The HPt domain-containing protein from Cyanobacteriota presents a helical surface that poses a mixed chemical problem. Apolar and aromatic side chains form a patch that should favor greasy partners, yet acidic residues flank it and polar groups interrupt it. A binder therefore has to bury hydrophobic surface without leaving charge unanswered. The binder considered here is a minibinder of 66 residues. Every structure and every verdict below is computed, a judgment of how good the interface looks, and no experiment stands behind any of it.

Target sequence: MITDPSIREQAYQYFLEEAPALLETVEAEIFSLQQDQELSQRKLTVNNLMRAVHTLKGGAANVGLETIKTIAHSFEDLLKALYSPDLEIDNSLQSLLFDSYECLRLPLTAEFSQTSIDDQGILEQANSVFVLL

Starting binder sequence: MDLVERLLEMAENGSDQEEFERALKEFHEEIQELERRARAGDEEAKEELRQEKRQAFYAIVDYYSD

Predicted complex (target, then binder):
Amino acid sequence: MITDPSIREQAYQYFLEEAPALLETVEAEIFSLQQDQELSQRKLTVNNLMRAVHTLKGGAANVGLETIKTIAHSFEDLLKALYSPDLEIDNSLQSLLFDSYECLRLPLTAEFSQTSIDDQGILEQANSVFVLL
Amino acid sequence: MDLVERLLEMAENGSDQEEFERALKEFHEEIQELERRARAGDEEAKEELRQEKRQAFYAIVDYYSD
């Protein structure tokens, strides 16, 4: 975490400005996994997902957003499984990916609107989602 | 020299933290004119401001994160 308060506030503002675009990328790339596609095209999509989620994790960690960091880390672990060529992207897996996205979106949206959120409730929801894989 | 390019180089090279943070403060001060132009409706300034802040964000992530 950044320790200088003025630098941390500057980084937080830039994070808030970029995070919506990163969330849009995550949602769009999950949506593109709905189709049967060549393995090379799936790998490209998963790379884009990993890059976006990894960036969200790093940005959150830098400014002390520990709940978002924790959820993004779990999401990265889920995404790593998608590199397996034997894994089928069925409706169940796709629902899991959108649930994972929602677990990340909710606390980020609270930051955008400067509202409080139940961190424990969000982490319990995320745990129920990520334990399935 | 473009200040955001310097931030990106410092992040890549692992520059001294005080030096990187000084550069961040200088970047923030430098973009104040862009922010003023953007608030006045200058569409070119709005686009440039967005791109500069985006690049600064990635430099910060790269410098402080693994």

Two binder helices supply most of the starting interface. From helix 2, Leu24 and Lys25 lie against target Ile7, and Phe27 against target Tyr14. From helix 3, Phe57 reaches target Tyr14, Phe15, Glu18, Leu22 and Thr55, while Arg50, Lys53 and Arg54 form salt bridges with target Glu17 and Glu18. This binder is the first parent; each later design is compared with the best one so far.

The first design carries Lys25Arg + Arg50His + Lys53Ile + Ile60Ser. In the parent, Lys25 pairs with target Asp4, Arg50 with Glu18 and Lys53 with Glu17, while Ile60 rests on Ala11 and Tyr14. The prediction for this combination is plain: it binds the target far worse, and the parent stands. The modelled pose shifts, all three salt bridges disappear, and Ser60 only grazes Ile2 and Asn62. Lost charge pairing beside an acidic surface probably contributes, though the four substitutions cannot be separated.

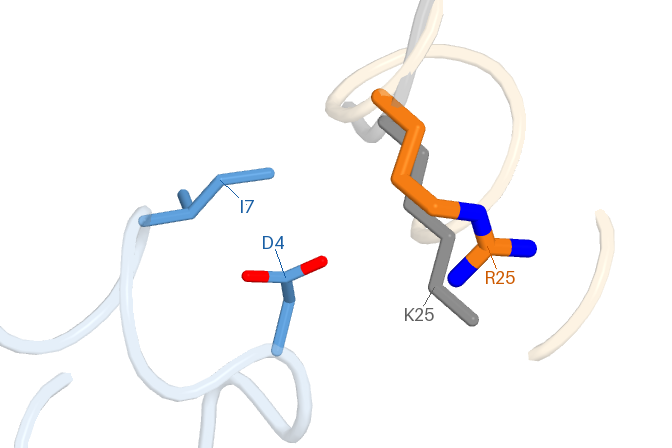
Lys25Arg on the binder, with the old side chain in gray, the new one in orange, and target residues Asp4 and Ile7 in blue. Dashes in these pictures mark polar contacts in a single prediction; only those that persist from model to model count as bonds in the text.

The next design combines Leu24Lys + Lys25Ala + Tyr58Trp + Ser65Pro. Parent Leu24 covers target Ile7 and makes a backbone hydrogen bond to Gln10; Lys25 contacts Asp4 and Ile7; Tyr58 lies against Glu18 and Thr55; Ser65, in the terminal loop, just meets Gly58. In this binder, the combination is predicted to reduce binding severely, so it is not carried forward. The model gives no trustworthy placement, and hence no new contacts to interpret. A charged Lys24 is likely a poor substitute for leucine against Ile7, but that is only one of four changes.

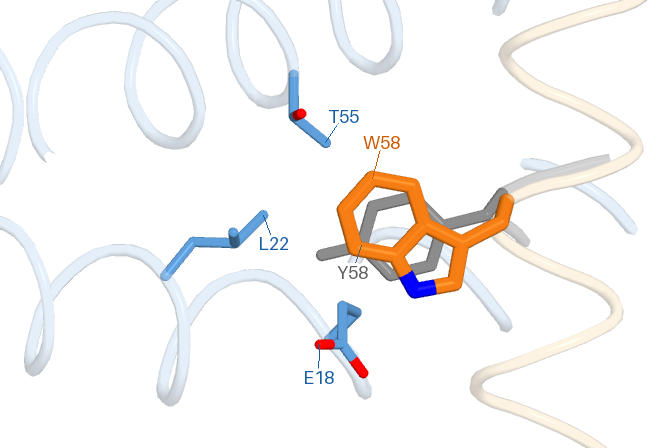
Tyr58Trp on the binder, near target residues Glu18, Leu22 and Thr55.

Glu21His + Leu24Phe + Ile60Leu + Tyr64Ile follows. Parent Glu21 touches Ile7 but sits near the like-charged Asp4; Leu24 and Ile60 have the contacts already described, and Tyr64 lies against Ile2 and Asn62. After these substitutions, the binder is predicted to show a large loss in affinity relative to the parent, which is retained. Most contacts nevertheless survive: Phe24 even spreads over Ile7, Gln10 and Tyr14, and Leu60 keeps Ala11 while gaining a backbone hydrogen bond to Asn62. The backbone hydrogen bond from position 24 to Gln10 is gone, but the contacts alone do not account for so large a drop.

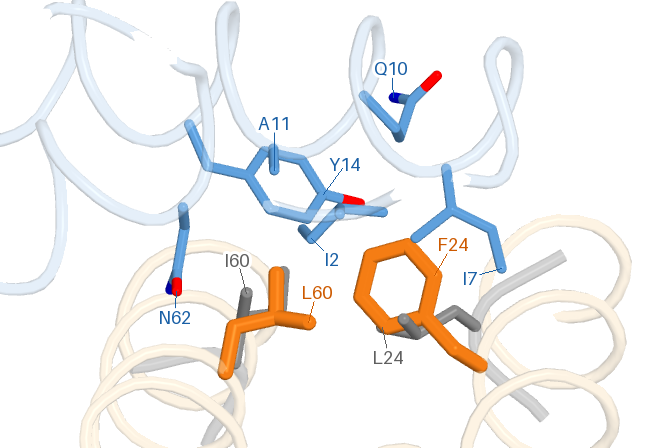
Ile60Leu and Leu24Phe on the binder, with target residues Ile2, Ile7, Gln10, Ala11, Tyr14 and Asn62.

The design Leu24Gln + Arg50His + Val61His + Ser65Asn again alters the Leu24 contact with Ile7 and the Arg50 salt bridge with Glu18. Val61 grazes Thr55, Gly58, Gly59 and Asn62, and Ser65 meets Gly58 only lightly. Next to the parent, this design is predicted to bind the target worse, and the parent is kept. Asn65 gains hydrogen bonds to Asn62 and the backbone of Gly58, and His61 settles on Thr55 and Gly58. Against this, His50 no longer pairs with Glu18, and Gln24 keeps Ile7 without the backbone hydrogen bond to Gln10. The lost charge pair may outweigh the new polar contacts.

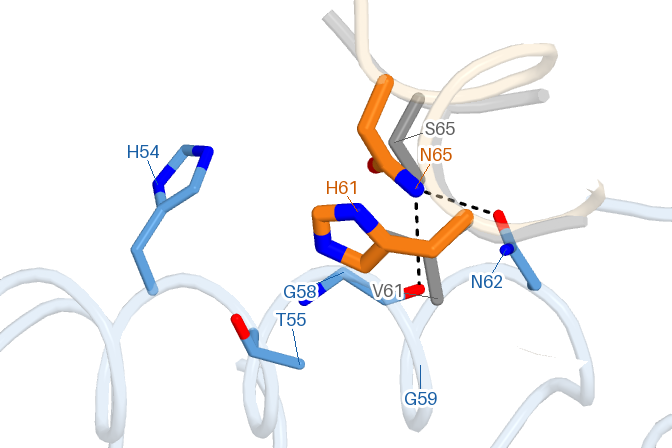
Val61His and Ser65Asn on the binder, near target residues His54, Thr55, Gly58, Gly59 and Asn62.

A single substitution comes next, His28Lys on helix 2, where the histidine lies against target Gln10. In this design, the modelled interaction with the target is strengthened, and Lys28 enters the parent. The lysine rests on the same Gln10, so the contacts do not explain the gain; a positive charge facing a largely acidic site is a possible reason.

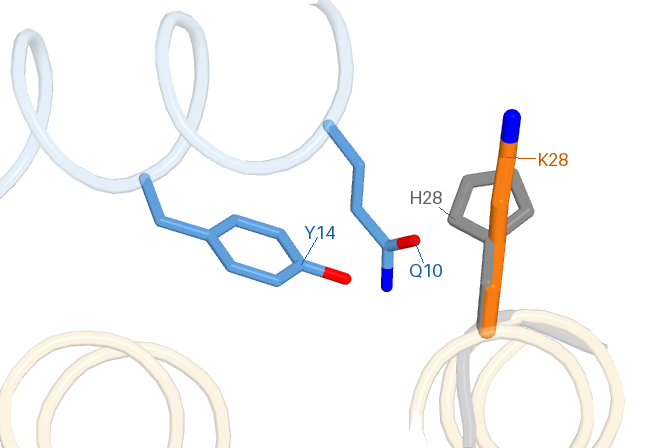
His28Lys on the binder, with target residues Gln10 and Tyr14.

Lys25Arg is now tested alone. In the new parent, Lys25 touches Ile7 but no longer shows its salt bridge with Asp4. The substitution is expected to leave the complex with the target essentially unchanged, and the parent keeps its lysine. Arg25 holds Ile7 and pairs with Asp4. Both side chains are long and positively charged, which probably makes them interchangeable here.

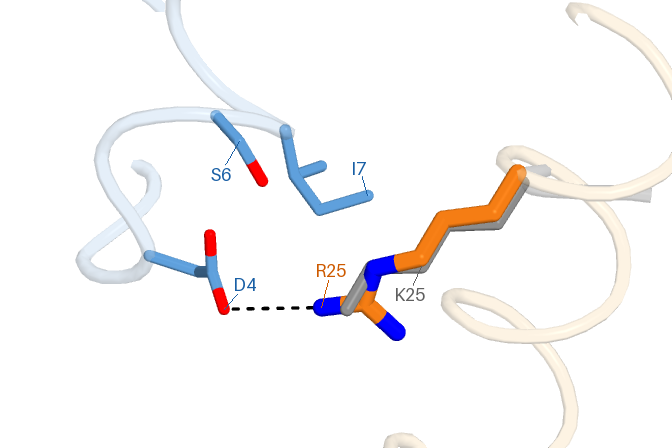
Lys25Arg on the binder, with target residues Asp4, Ser6 and Ile7.

Glu21Arg + Phe27Leu + Tyr58Leu + Tyr64Trp changes one charged and three aromatic positions. Parent Glu21 faces Asp4 and Ile7, Phe27 covers Tyr14, Tyr58 lies against Glu18 and Thr55, and Tyr64 against Ile2 and Asn62. As for this combination, the model predicts that it binds the target far worse, and it is set aside. Arg21 does gain a salt bridge with Asp4, and Trp64 covers Ile2 and Ile7. However, Leu27 and Leu58 keep only marginal contact, and Arg54 loses its salt bridge with Glu18. The smaller, non-aromatic side chains probably cover the target less well.

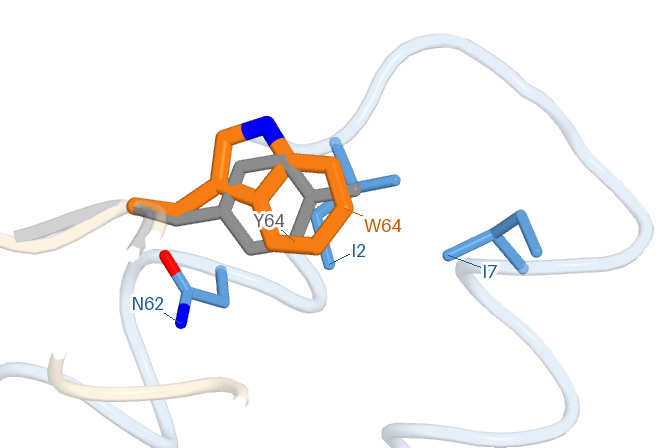
Tyr64Trp on the binder, near target residues Ile2, Ile7 and Asn62.

Leu24His + Ala56Phe + Phe57Leu + Tyr58Met alters the center of the interface. Parent Ala56 fits against Tyr14, Phe57 spans Tyr14, Phe15, Glu18, Leu22 and Thr55, and Leu24 and Tyr58 hold their earlier contacts. In this binder, the four substitutions together are predicted to reduce binding greatly; the parent remains. The pose moves. Phe56 gains Gln10 and Ala11, and His24 hydrogen-bonds to Gln10, but Leu57 loses Leu22 and Thr55, and Met58 grazes Thr55 alone. A bulky phenylalanine in place of a small alanine may force the helices to readjust.

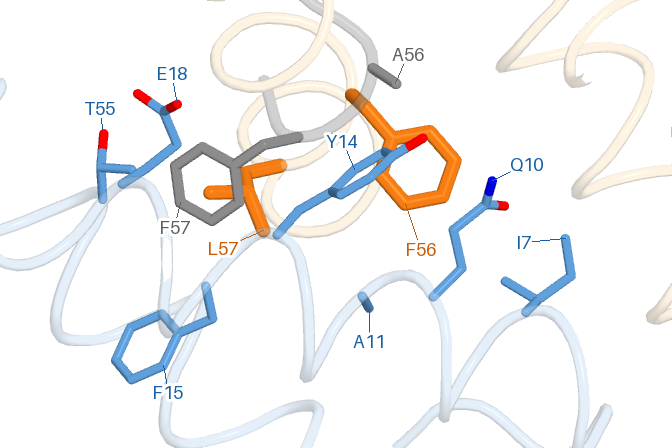
Phe57Leu and Ala56Phe on the binder, with target residues Ile7, Gln10, Ala11, Tyr14, Phe15, Glu18 and Thr55.

Ser65Asn returns as a lone substitution in the terminal loop, where the parent's Ser65 has no lasting contact. After it, the binder is predicted to show parity in affinity with the parent, and the serine is kept. Asn65 again hydrogen-bonds to Asn62 and to the backbone of Gly58, so these polar contacts seem to add little by themselves.

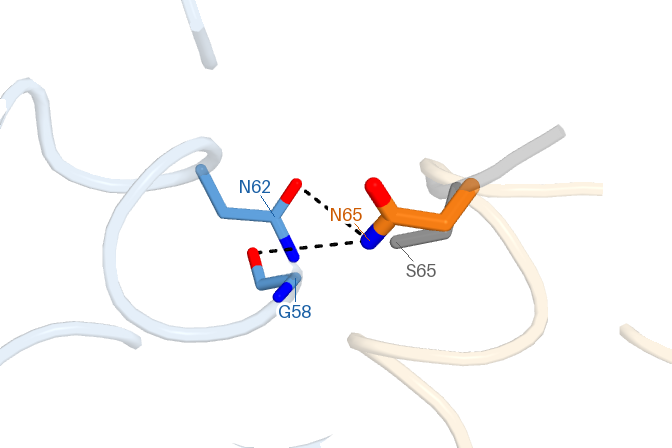
Ser65Asn on the binder, near target residues Gly58 and Asn62.

The following design joins Val4Ile + Glu21Phe + Lys25Arg + Ser65Asp. Val4 on helix 1 and Ser65 have no steady target contact, Glu21 sits by Asp4 and Ile7, and Lys25 touches Ile7. Next to the parent, this design is predicted to bind the target better, and all four substitutions are carried forward. Phe21 covers Ile2, Asp4 and Ile7, Arg25 pairs with Asp4, and Asp65 hydrogen-bonds to His54; Ile4 still touches nothing. Replacing a like charge near Asp4 with an apolar ring is a plausible source of the gain, but the substitutions are not separated.

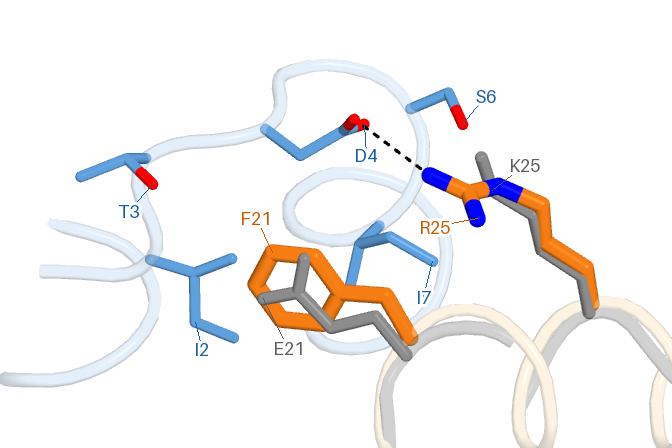
Glu21Phe and Lys25Arg on the binder, with target residues Ile2, Thr3, Asp4, Ser6 and Ile7.

Ala56Ser changes a single small residue that lies against Tyr14. In this design, the modelled interaction with the target is greatly weakened, and Ala56 stays. Ser56 still meets Tyr14, but Phe21 loses Ile2 and Ile7, and Leu24 loses its backbone hydrogen bond to Gln10. The added hydroxyl is probably unwelcome in this apolar contact, although the size of the drop is not obvious from the contacts.

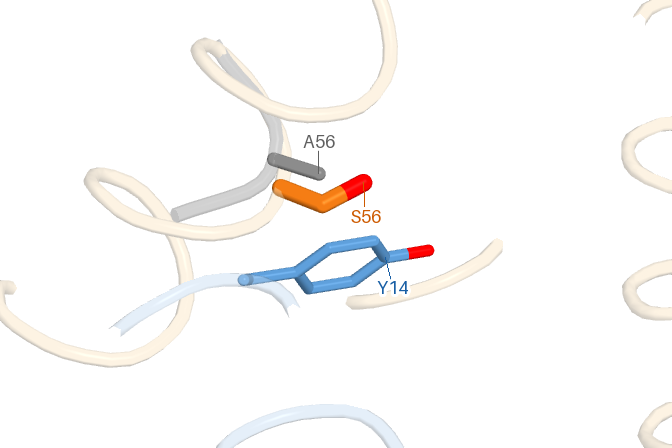
Ala56Ser on the binder, facing target residue Tyr14.

Arg22Ala removes a long, charged side chain from helix 2 that has no steady contact with the target. The substitution is expected to leave the complex with the target about as it was, and the parent is unchanged. Ala22 makes no contact either, which fits a position outside the interface.

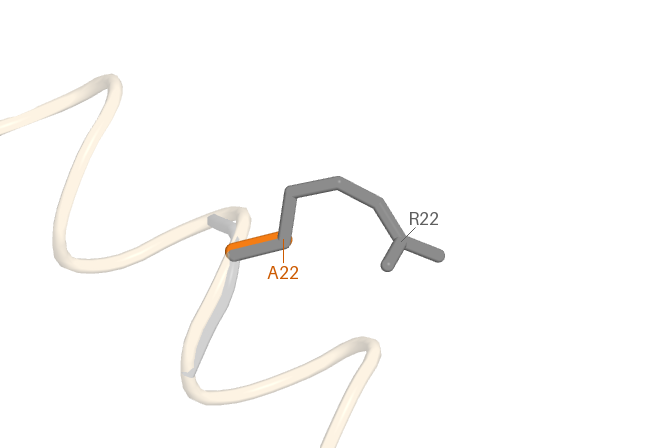
Arg22Ala on the binder, with no target residue close enough to be drawn.

Glu9Ala does the same on helix 1, where Glu9 also lacks a steady target contact. The prediction here is that the design binds the target about as well as the parent, which is retained. Ala9 touches nothing on the target, so the lost charge appears to matter little.

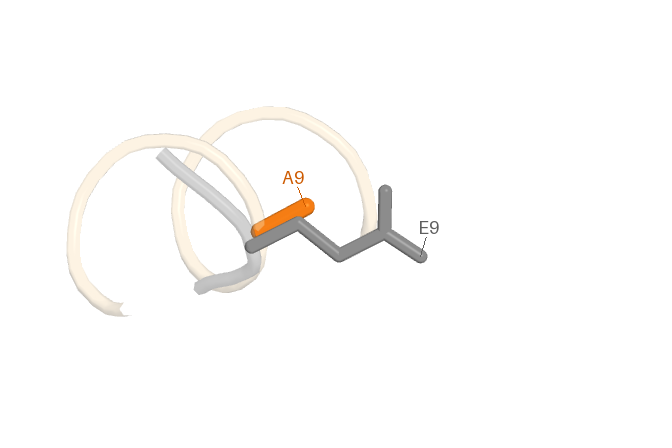
Glu9Ala on the binder, with no target residue close enough to be drawn.

Ile31Gln alters a helix 2 residue that only skims Tyr14. In this binder, it is predicted to reduce binding, and Ile31 is kept. Gln31 skims Tyr14 likewise, and Ile60 even gains contact with that tyrosine. A polar side chain is probably less suited to this apolar edge, but the contacts themselves show no loss.

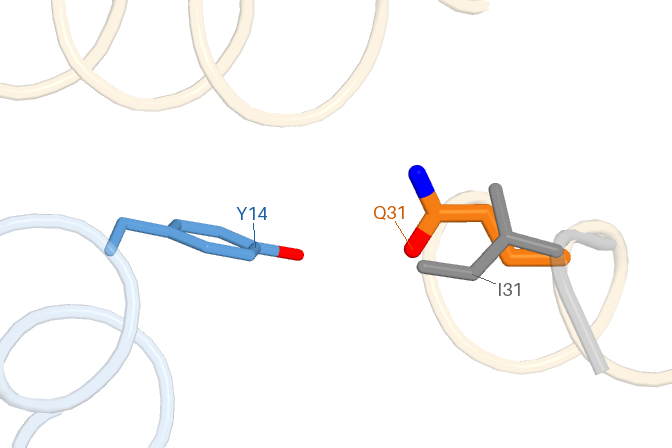
Ile31Gln on the binder, near target residue Tyr14.

Phe27Leu + Arg50Asn + Ile60Leu + Asp65His is the next combination. In the parent, Phe27 covers Tyr14, Arg50 lightly touches Glu18 and Ala21, Ile60 rests on Ala11, and Asp65 hydrogen-bonds to His54. After these substitutions, the binder is predicted to show a large loss in affinity relative to the parent, which stands. Leu60 gains Tyr14 and a backbone hydrogen bond to Asn62, and His65 hydrogen-bonds to Asn62 and the backbone of Gly58. Leu27, however, barely reaches Tyr14, and Asn50 reaches nothing. The lost aromatic contact is a likely contributor.

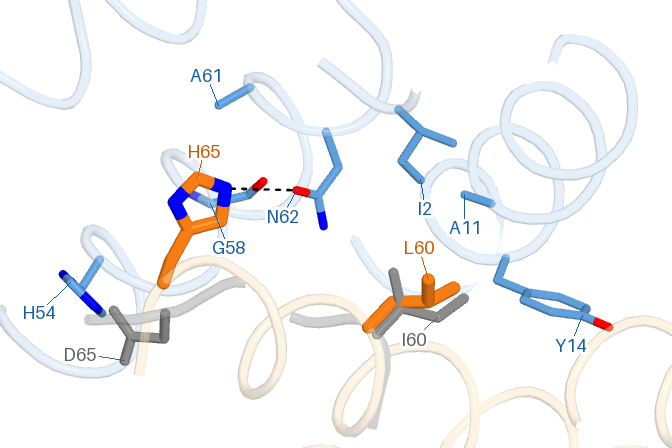
Ile60Leu and Asp65His on the binder, with target residues Ile2, Ala11, Tyr14, His54, Gly58, Ala61 and Asn62.

Leu49Ala trims a helix 3 side chain that has no steady target contact. Next to the parent, the design is predicted to bind the target equally well, and Leu49 is retained. Ala49 makes no contact either, consistent with a position away from the interface.

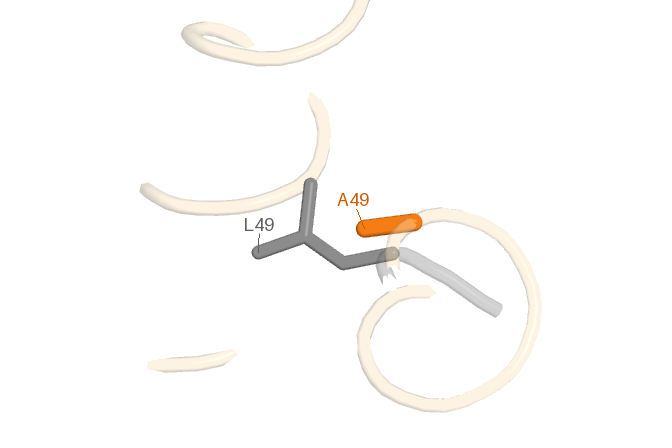
Leu49Ala on the binder, with no target residue close enough to be drawn.

Arg25Glu + Arg54Phe + Tyr64Arg + Asp65Glu replaces two salt-bridging arginines, Arg25 with Asp4 and Arg54 with Glu18, together with Tyr64, which lies against Ile2 and Asn62, and Asp65, which hydrogen-bonds to His54. In this design, the predicted interaction with the target is severely weakened, and the parent is kept. No dependable pose emerges, so the new contacts are unknown. Glu25 would place a negative charge near Asp4, and repulsion is a reasonable suspicion.

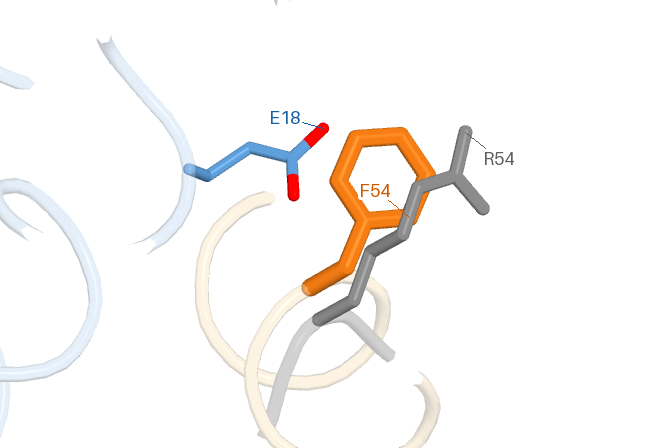
Arg54Phe on the binder, near target residue Glu18.

The best design overall is thus the one that adds Val4Ile + Glu21Phe + Lys25Arg + Ser65Asp to His28Lys, and it is predicted to bind far better than the starting binder.

Best binder sequence: MDLIERLLEMAENGSDQEEFFRALREFKEEIQELERRARAGDEEAKEELRQEKRQAFYAIVDYYDD

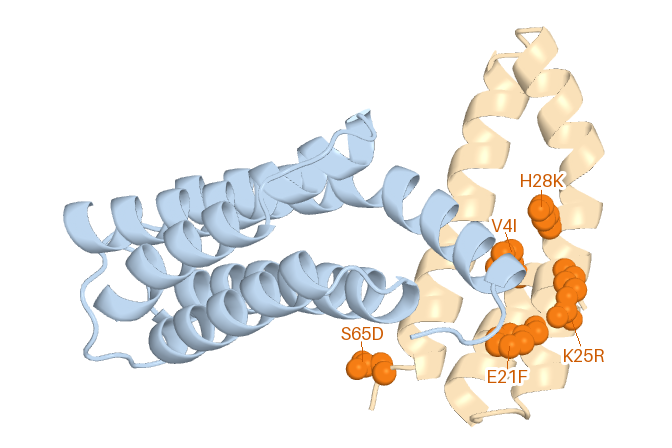
The whole complex, with the target in pale blue, the binder in pale orange, and the side chains that differ from the starting binder as orange spheres.

For this target, the predictions favor an apolar core framed by positive charge. Binder position 56 gives the clearest lesson: it wants a small, apolar alanine against Tyr14, since serine alone is costly. Position 31 favors isoleucine over glutamine, and position 28 favors lysine over histidine. Position 25 accepts lysine or arginine equally well; alanine and glutamate appear there only within poor combinations. Phenylalanine at 21 belongs to a successful combination and covers Ile2 and Ile7, though its own share is unproven.

Elsewhere the evidence is more tentative, because the changes come in groups. Keeping Leu24 against Ile7, the aromatic residues at 27, 57, 58 and 64, and Ile60 beside Ala11 is the safer course, as is keeping Lys53 and Arg54 opposite Glu17 and Glu18. Position 65 tolerates serine or asparagine, and aspartate occurs in the best design, but additional hydrogen bonds there do not guarantee a gain. Positions 9, 22 and 49 lie outside the interface and accept alanine. What the predictions advise against is negative charge near Asp4, polar groups in the apolar contacts around Tyr14, and the loss of aromatic cover.